Scientist: The target is a response regulator receiver domain-containing protein from an unclassified Variovorax.

Target sequence: MNARISEPAANRGLRVLVVEDEPDALAATLSLLEALGHSGGGLSNAELALDRFMDGAFDVIITDVGLPGLSGRDLAEILGGVADVPIIFATGQPAPSILPPRRVWLRKPFTLEQMSDALARAVATNLPAPAPSSQPSLGPESPGYGSLRAA

Starting minibinder: SLPSLLAEDIPPGIDAEKFLRMLRKLAKRAKKRGKSLEAVKKLLKMYARMKFKGKRRPGETEEETDAHIEKIVDTILNNN

Predicted starting complex, target first:
């Protein structure tokens, strides 16, 4: 009877660090987090984000991949050496062919529901690989991508 | 000063003071998590390599870059 589920972060406000160098995209992401009942801090630079992470407590990091200087991938690799924080890659690039079970890809543009799903998946870090029919696919098969362009 | 001592080892496009401060923070955090000295050194080298990507001095080989990184990381870890 040693199994314990990490429920608190999944069922209440998450503390999310957002790394995004485009101001409009950053503001939009923070607004969606607020709408979901989460608190978010935003930074435009991966080095600033690493510094803020070291001095704070966060449940999830959402990072763009194509950042100036250190990329979001570089940030994720460095953080893996010093913390167990889940990481969501929020990017316009399609998901890679191989996606490790403990990394979450969130293709821009995304809906409130897609962000909520990505957050839930990020905090569920010990789940086995998703069922094949629910596997995130490469490219534009996900229905929500086109919807955000109208907003 | 440490930035002055390592000036020839850090590419000119990098803010040396800020870079070295981050190395110290990473080392402190990894040590706090019980990482061995070898693991801490590996982490610092990984960060330095990623930070130096595309910013090497003209004509510098990977071997020369690694030698600079080794010196920087050793200096940081010996100056606690």
């Amino acid at each position: 009877m040693n199994a314990r589920i990490s429920e608190p972060a999944a069922n209440r406000g998450l503390r999310v660090l957002v790394v995004e160098d485009e101001p409009d995209a950053l503001a939009a992401t923070l607004s969606l987090l607020e709408a979901l009942g989460h608190s978010g801090g935003g930074l435009s630079n991966a080095e600033l984000a690493l510094d803020r992470f070291m001095d704070g407590a966060f449940d999830v990091i959402i990072t763009d991949v194509g950042l100036p200087g250190l990329s979001g991938r570089d940030l994720a690799e460095i953080l893996g050496g010093v913390a167990d924080v889940p990481i969501i890659f929020a990017t316009g690039q399609p998901a890679p062919s191989i996606l490790p079970p403990r990394r979450v890809w969130l293709r821009k543009p995304f809906t409130l529901e897609q962000m909520s799903d990505a957050l839930a998946r990020a905090v569920a870090t010990n789940l086995p690989a998703p069922a094949p029919s629910s596997q995130p696919s490469l490219g534009p098969e996900s229905p929500g991508y086109g919807s955000l362009r109208a907003a | 000063s440490l930035p002055s001592l390592l000036a020839e080892d850090i590419p000119p496009g990098i803010d040396a003071e800020k870079f070295l401060r981050m190395l110290r923070k990473l080392a402190k955090r990894a040590k706090k998590r019980g990482k061995s000295l070898e693991a801490v050194k590996k982490l610092l080298k990984m960060y330095a390599r990623m930070k130096f990507k595309g910013k090497r001095r003209p004509g510098e080989t990977e071997e020369e870059t690694d030698a600079h990184i080794e010196k920087i990381v050793d200096t940081i870890l010996n100056n606690n």

All structures and outcomes here are computed by structure prediction, not measured.

What does binder Lys35 to Leu do?

Colleague: Predicted affinity is lower. This loop position goes from grazing target Gly81 to resting against it, and binder Arg33 adds contact with target Asp84. Neither explains the loss. Lys35 stays.

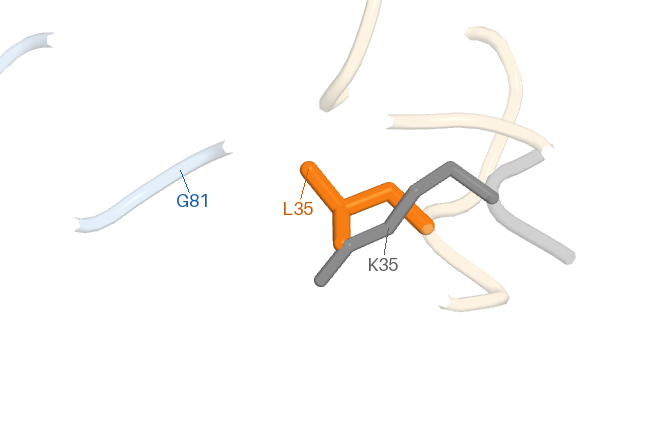
Lys35 to Leu near target Gly81, with the old side chain gray, the new one orange and target residues blue. Only one of the repeated predictions is pictured each time, with dashes for its possible hydrogen bonds; the text follows the consensus of the predictions, so the two can differ.

Scientist: And binder Lys51 to Arg?

Colleague: The modelled interface improves, so this becomes the working design. On helix 3, arginine keeps lysine's salt bridge to target Glu47 and also reaches target Leu70, while binder Leu26 picks up target Val82. The longer side chain probably adds packing without sacrificing charge pairing.

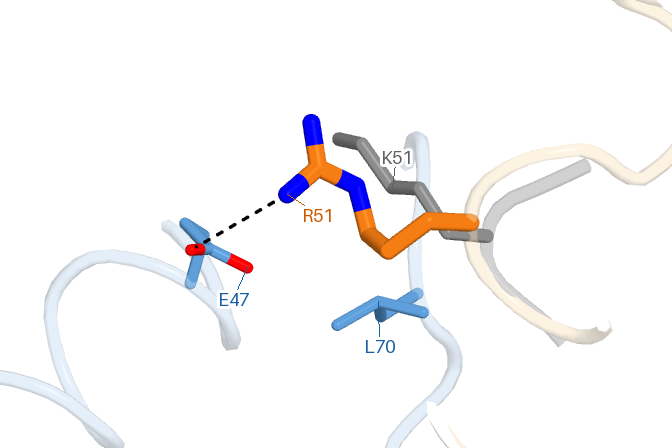
Lys51 to Arg with target Glu47 and Leu70.

Scientist: What about binder Met46 to Leu, also on helix 3?

Colleague: That is a predicted loss, so Met46 stays. Both side chains lie against target Glu77 and Ile78, but their surroundings shift. Binder Lys42 gains a salt bridge to target Glu77, while binder Met22, Lys25 and Leu26 lose contact with target Leu50, Asp51 and Ile78, respectively. Branched leucine may seat the helices differently.

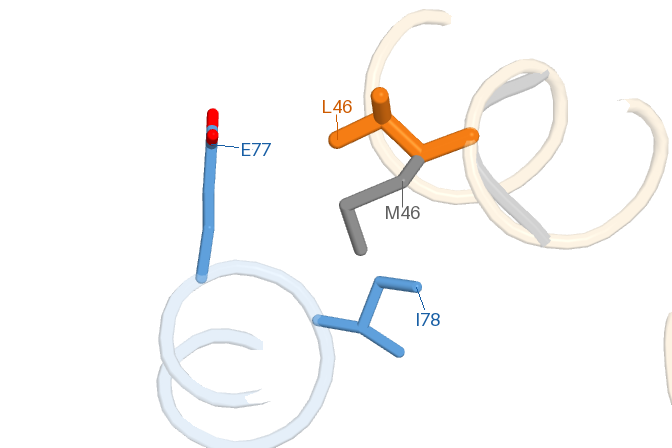
Met46 to Leu with target Glu77 and Ile78, the old binder superimposed on the new pose.

Scientist: How does binder Met22 to Asn fare?

Colleague: It is predicted to be severely damaging. Methionine on helix 2 covers target Leu50 and Asp51, whereas this mutant cannot be placed reliably. A short, polar amide is probably a poor cover for leucine.

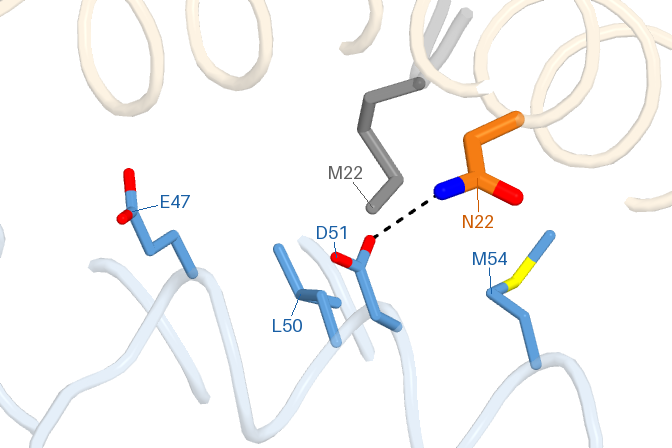
Met22 to Asn with target Glu47, Leu50, Asp51 and Met54.

Scientist: Then binder Met22 to Phe?

Colleague: Predicted affinity is far lower, again with no dependable binding arrangement. Hydrophobicity alone seems insufficient, and methionine's flexible shape may matter. The working design keeps it.

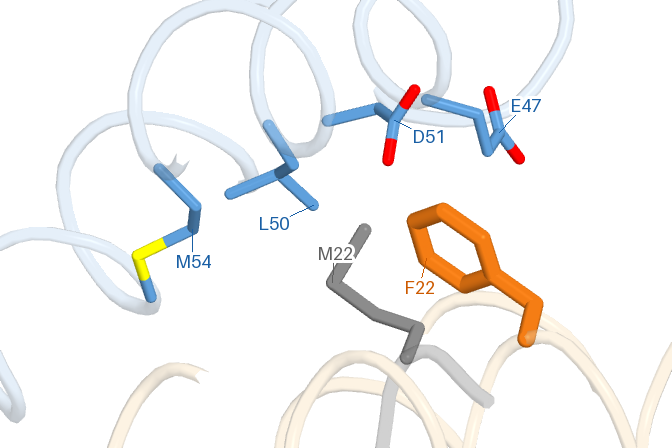
Met22 to Phe with target Glu47, Leu50, Asp51 and Met54.

Scientist: Suppose the binder takes Leu26 to Asp, Ala30 to Gln and Leu43 to Lys together.

Colleague: The modelled interface deteriorates sharply, and the pose becomes uncertain. Binder Leu26 normally meets target Met54, Ile78 and Val82, with binder Ala30 and Leu43 near target Gly81. Burying charges on this nonpolar patch is probably costly, though no single replacement can be blamed. None is kept.

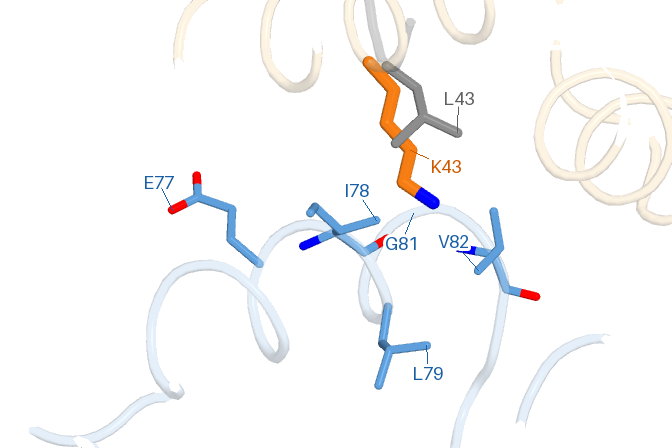
Leu43 to Lys with target Glu77, Ile78, Leu79, Gly81 and Val82, the mutant superimposed on the earlier pose.

Scientist: What happens with binder Lys53 to Arg?

Colleague: It is predicted to stabilize the complex and joins the working design. The loop lysine has no lasting partner on the target, but arginine forms a salt bridge with target Asp74, plausibly through its longer reach and broad charged tip.

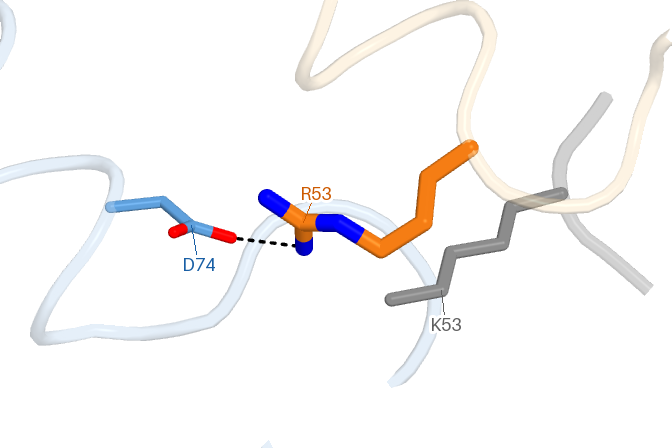
Lys53 to Arg with target Asp74.

Scientist: And binder Met46 to Leu in this new background?

Colleague: It is predicted to destabilize the complex and is dropped. Contact with target Glu77 and Ile78 persists, and binder Met50 gains target Leu70, so the contacts leave the loss unexplained.

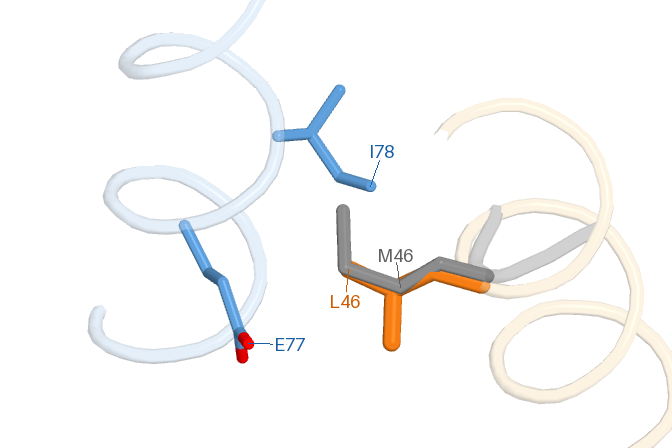
Met46 to Leu with target Glu77 and Ile78.

Scientist: What if binder Arg29 to Phe, Met46 to Leu and Met50 to Leu are combined?

Colleague: That is a predicted gain, and all three enter the working design. On helix 2, phenylalanine gives up arginine's hydrogen bond to the target Val82 backbone but still covers target Phe53, Met54 and Val82, a nonpolar patch that should suit a ring. Binder Leu46 retains methionine's partners, and binder Leu50 keeps target Asp74 and Ile78 but leaves Glu77. Binder Lys35 and Leu43 also reach target Val82, while binder Arg33 loses its salt bridge to target Asp84. Credit belongs to the combination, especially as Leu46 alone is unfavorable.

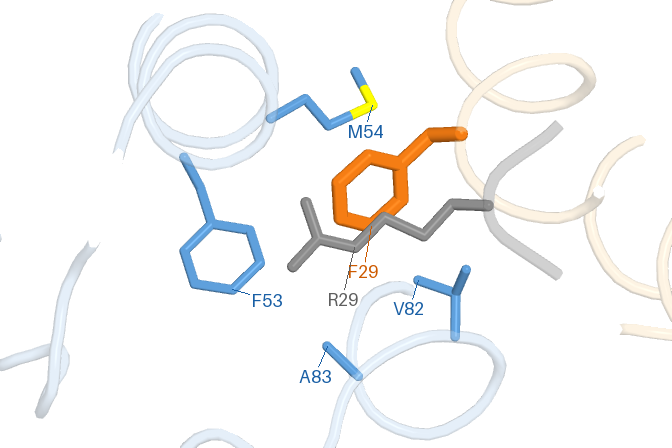
Arg29 to Phe with target Phe53, Met54, Val82 and Ala83.

Scientist: How about binder Met22 to His, Tyr47 to Lys and Arg51 to Leu?

Colleague: Predicted affinity falls steeply, and no trustworthy pose emerges. Binder Tyr47 had hydrogen-bonded to target Glu47 and lain against target Leu50 and Ile78. Losing it along with methionine's packing and arginine's salt bridge probably strips too much from one region. The set is discarded.

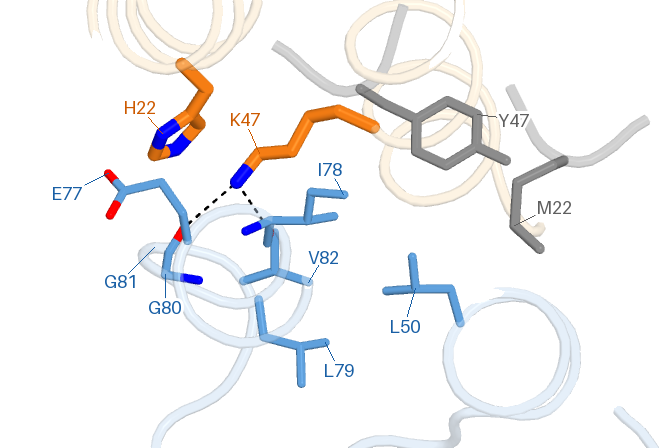
Tyr47 to Lys and Met22 to His with target Leu50 and the stretch from Glu77 to Val82.

Scientist: What does binder Leu37 to Pro do?

Colleague: It is predicted to be tolerated, but is not adopted. Neither residue engages the target consistently. The position is near the start of helix 3, where proline is often accommodated.

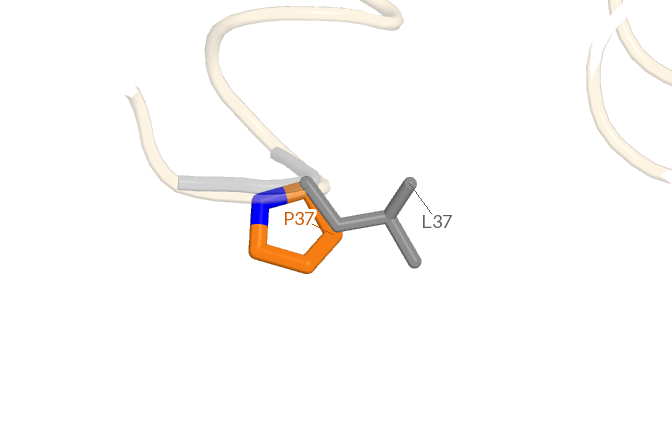
Leu37 to Pro, with no target residue close enough to show.

Scientist: And binder Lys18 to Phe?

Colleague: Predicted affinity is essentially unchanged, so Lys18 stays. This helix 2 lysine has no regular target partner, and the ring only brushes target Glu47 and Leu48. Binder Met22 gains target Met54, but binder Tyr47 loses its hydrogen bond and binder Leu26 leaves target Leu50, perhaps cancelling any benefit.

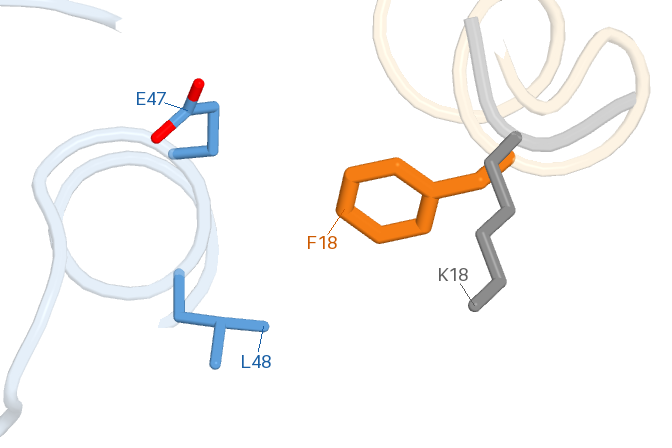
Lys18 to Phe with target Glu47 and Leu48.

Scientist: What about binder Leu50 to Trp?

Colleague: It brings a large predicted loss and is rejected. Tryptophan adds target Leu70 to leucine's partners, Asp74 and Ile78. However, binder Arg51 loses that same Leu70, and binder Met22 and Leu26 come away from target Leu50. The bulky ring may prop the interface open.

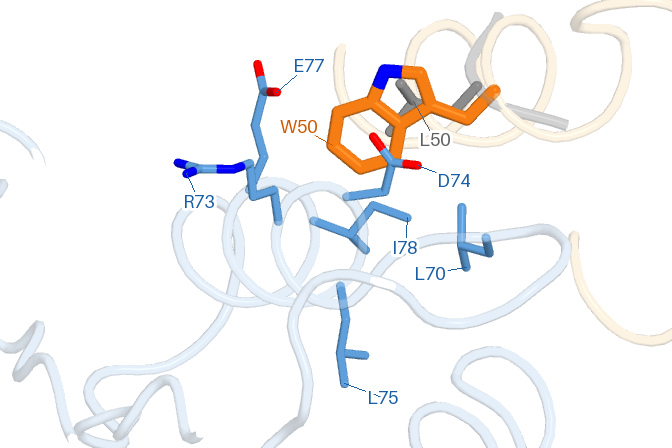
Leu50 to Trp with target Leu70, Arg73, Asp74, Leu75, Glu77 and Ile78.

Scientist: Does binder Ser4 to Glu matter?

Colleague: It is predicted to be neutral and is not kept. This helix 1 position makes no persistent target contact with either side chain.

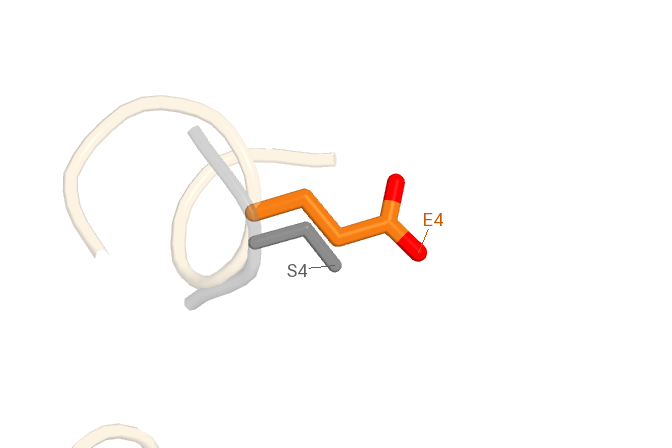
Ser4 to Glu, with no target residue close enough to show.

Scientist: Take binder Phe29 to His, Tyr47 to Val and Leu50 to Ser.

Colleague: Together they are predicted to destabilize the complex greatly. Histidine retains target Met54 and Val82 but loses Phe53. Valine holds target Ile78 but misses Leu50 and cannot hydrogen-bond to Glu47. Serine trades target Asp74 and Ile78 for Leu70. Smaller or more polar side chains probably leave the hydrophobic surface poorly covered, so the working design stands.

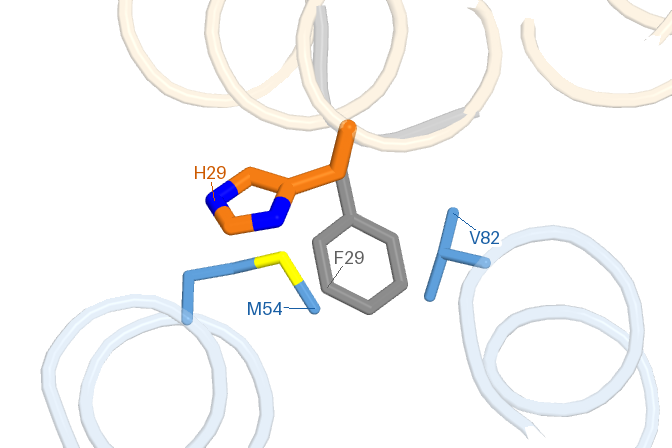
Phe29 to His with target Met54 and Val82, the old binder superimposed on the new pose.

Scientist: And binder Met22 to Glu, Leu26 to Trp and Leu50 to Val?

Colleague: The modelled interface deteriorates badly, and none is retained. Glutamate puts a negative charge beside target Asp51, where repulsion is likely. Tryptophan adds target Val82, while valine shifts from target Asp74 and Ile78 to Glu47 and Leu70. Binder Tyr47 and Arg51 lose their polar bonds to target Glu47. The individual effects cannot be separated.

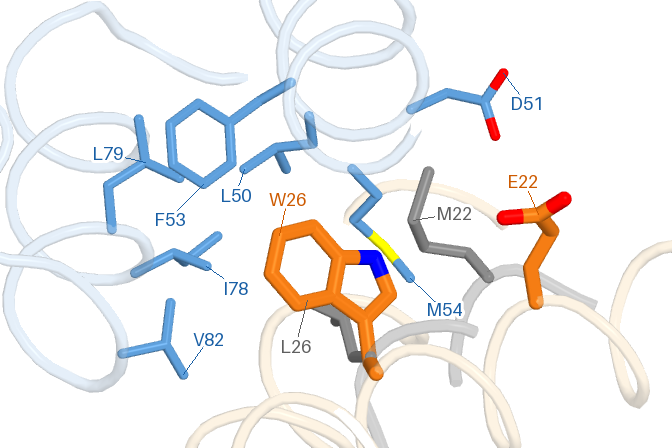
Leu26 to Trp and Met22 to Glu with target Leu50, Asp51, Phe53, Met54, Ile78, Leu79 and Val82.

Scientist: How does binder Arg33 to Gln do?

Colleague: Predicted affinity holds about level, and Arg33 remains. On helix 2, arginine hydrogen-bonds to the target Val82 backbone and leans on Val82 and Ala83, whereas glutamine only skims Val82. These peripheral contacts apparently contribute little.

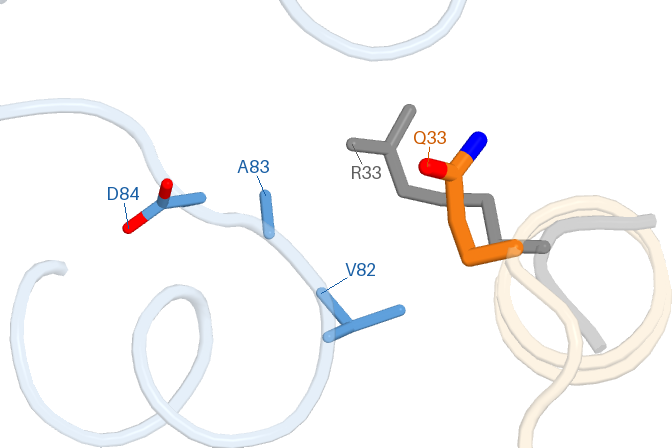
Arg33 to Gln with target Val82, Ala83 and Asp84.

Scientist: What about binder Met22 to Tyr, Lys35 to Val and Leu43 to Glu?

Colleague: That mutant is predicted to be damaging and is set aside. Tyrosine keeps target Asp51 but exchanges Leu50 for Glu47, and binder Leu26 also leaves target Leu50. Valine loses lysine's contact with target Val82, while glutamate puts a charge against target Ile78, Gly81 and Val82. Poorer nonpolar coverage is a plausible shared cause.

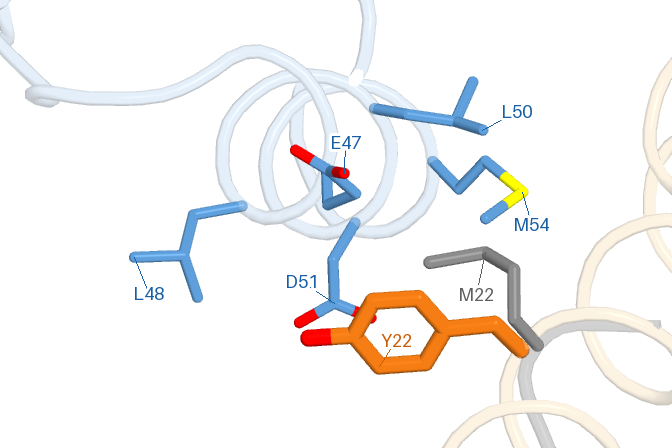
Met22 to Tyr with target Glu47, Leu48, Leu50, Asp51 and Met54.

Scientist: Which design comes out best?

Colleague: The working design with Arg29 to Phe, Met46 to Leu, Met50 to Leu, Lys51 to Arg and Lys53 to Arg. Its interface is confidently modelled, and its predicted affinity is far higher than at the start.

Its sequence: SLPSLLAEDIPPGIDAEKFLRMLRKLAKFAKKRGKSLEAVKKLLKLYARLRFRGKRRPGETEEETDAHIEKIVDTILNNN

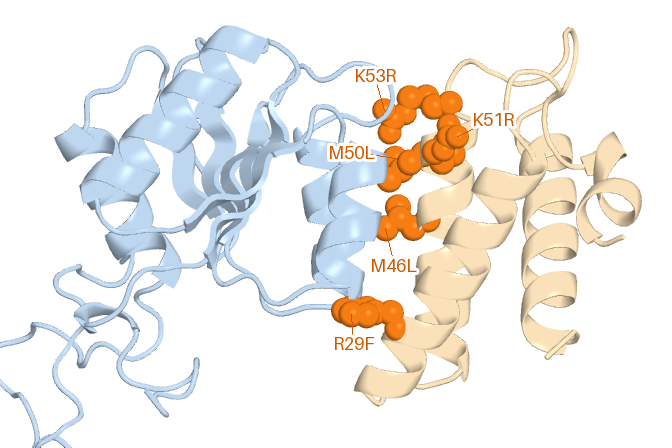
The final complex, with the target pale blue, the binder pale orange and side chains that differ from the start as orange spheres.

Scientist: So what does this target want from a binder?

Colleague: The predictions favor close nonpolar packing over target Leu50, Phe53, Met54, Ile78 and Val82. On the binder, that means flexible Met22, aliphatic Leu26 and Leu43, and Phe29 together with Leu46 and Leu50, a trio supported only as a set. Binder Tyr47 combines packing with a hydrogen bond to target Glu47.

Around that core, the predictions favor positive charges facing the target's acids: binder Arg51 with Glu47, Arg53 with Asp74, and Lys25 with Asp51 and Asp55. Binder positions 4, 18, 33 and 37 accept the replacements tried.

They argue against replacing binder Met22, against tryptophan at binder position 50, leucine at 35 or leucine alone at 46, and against combinations that shrink the core side chains or bury charges among them.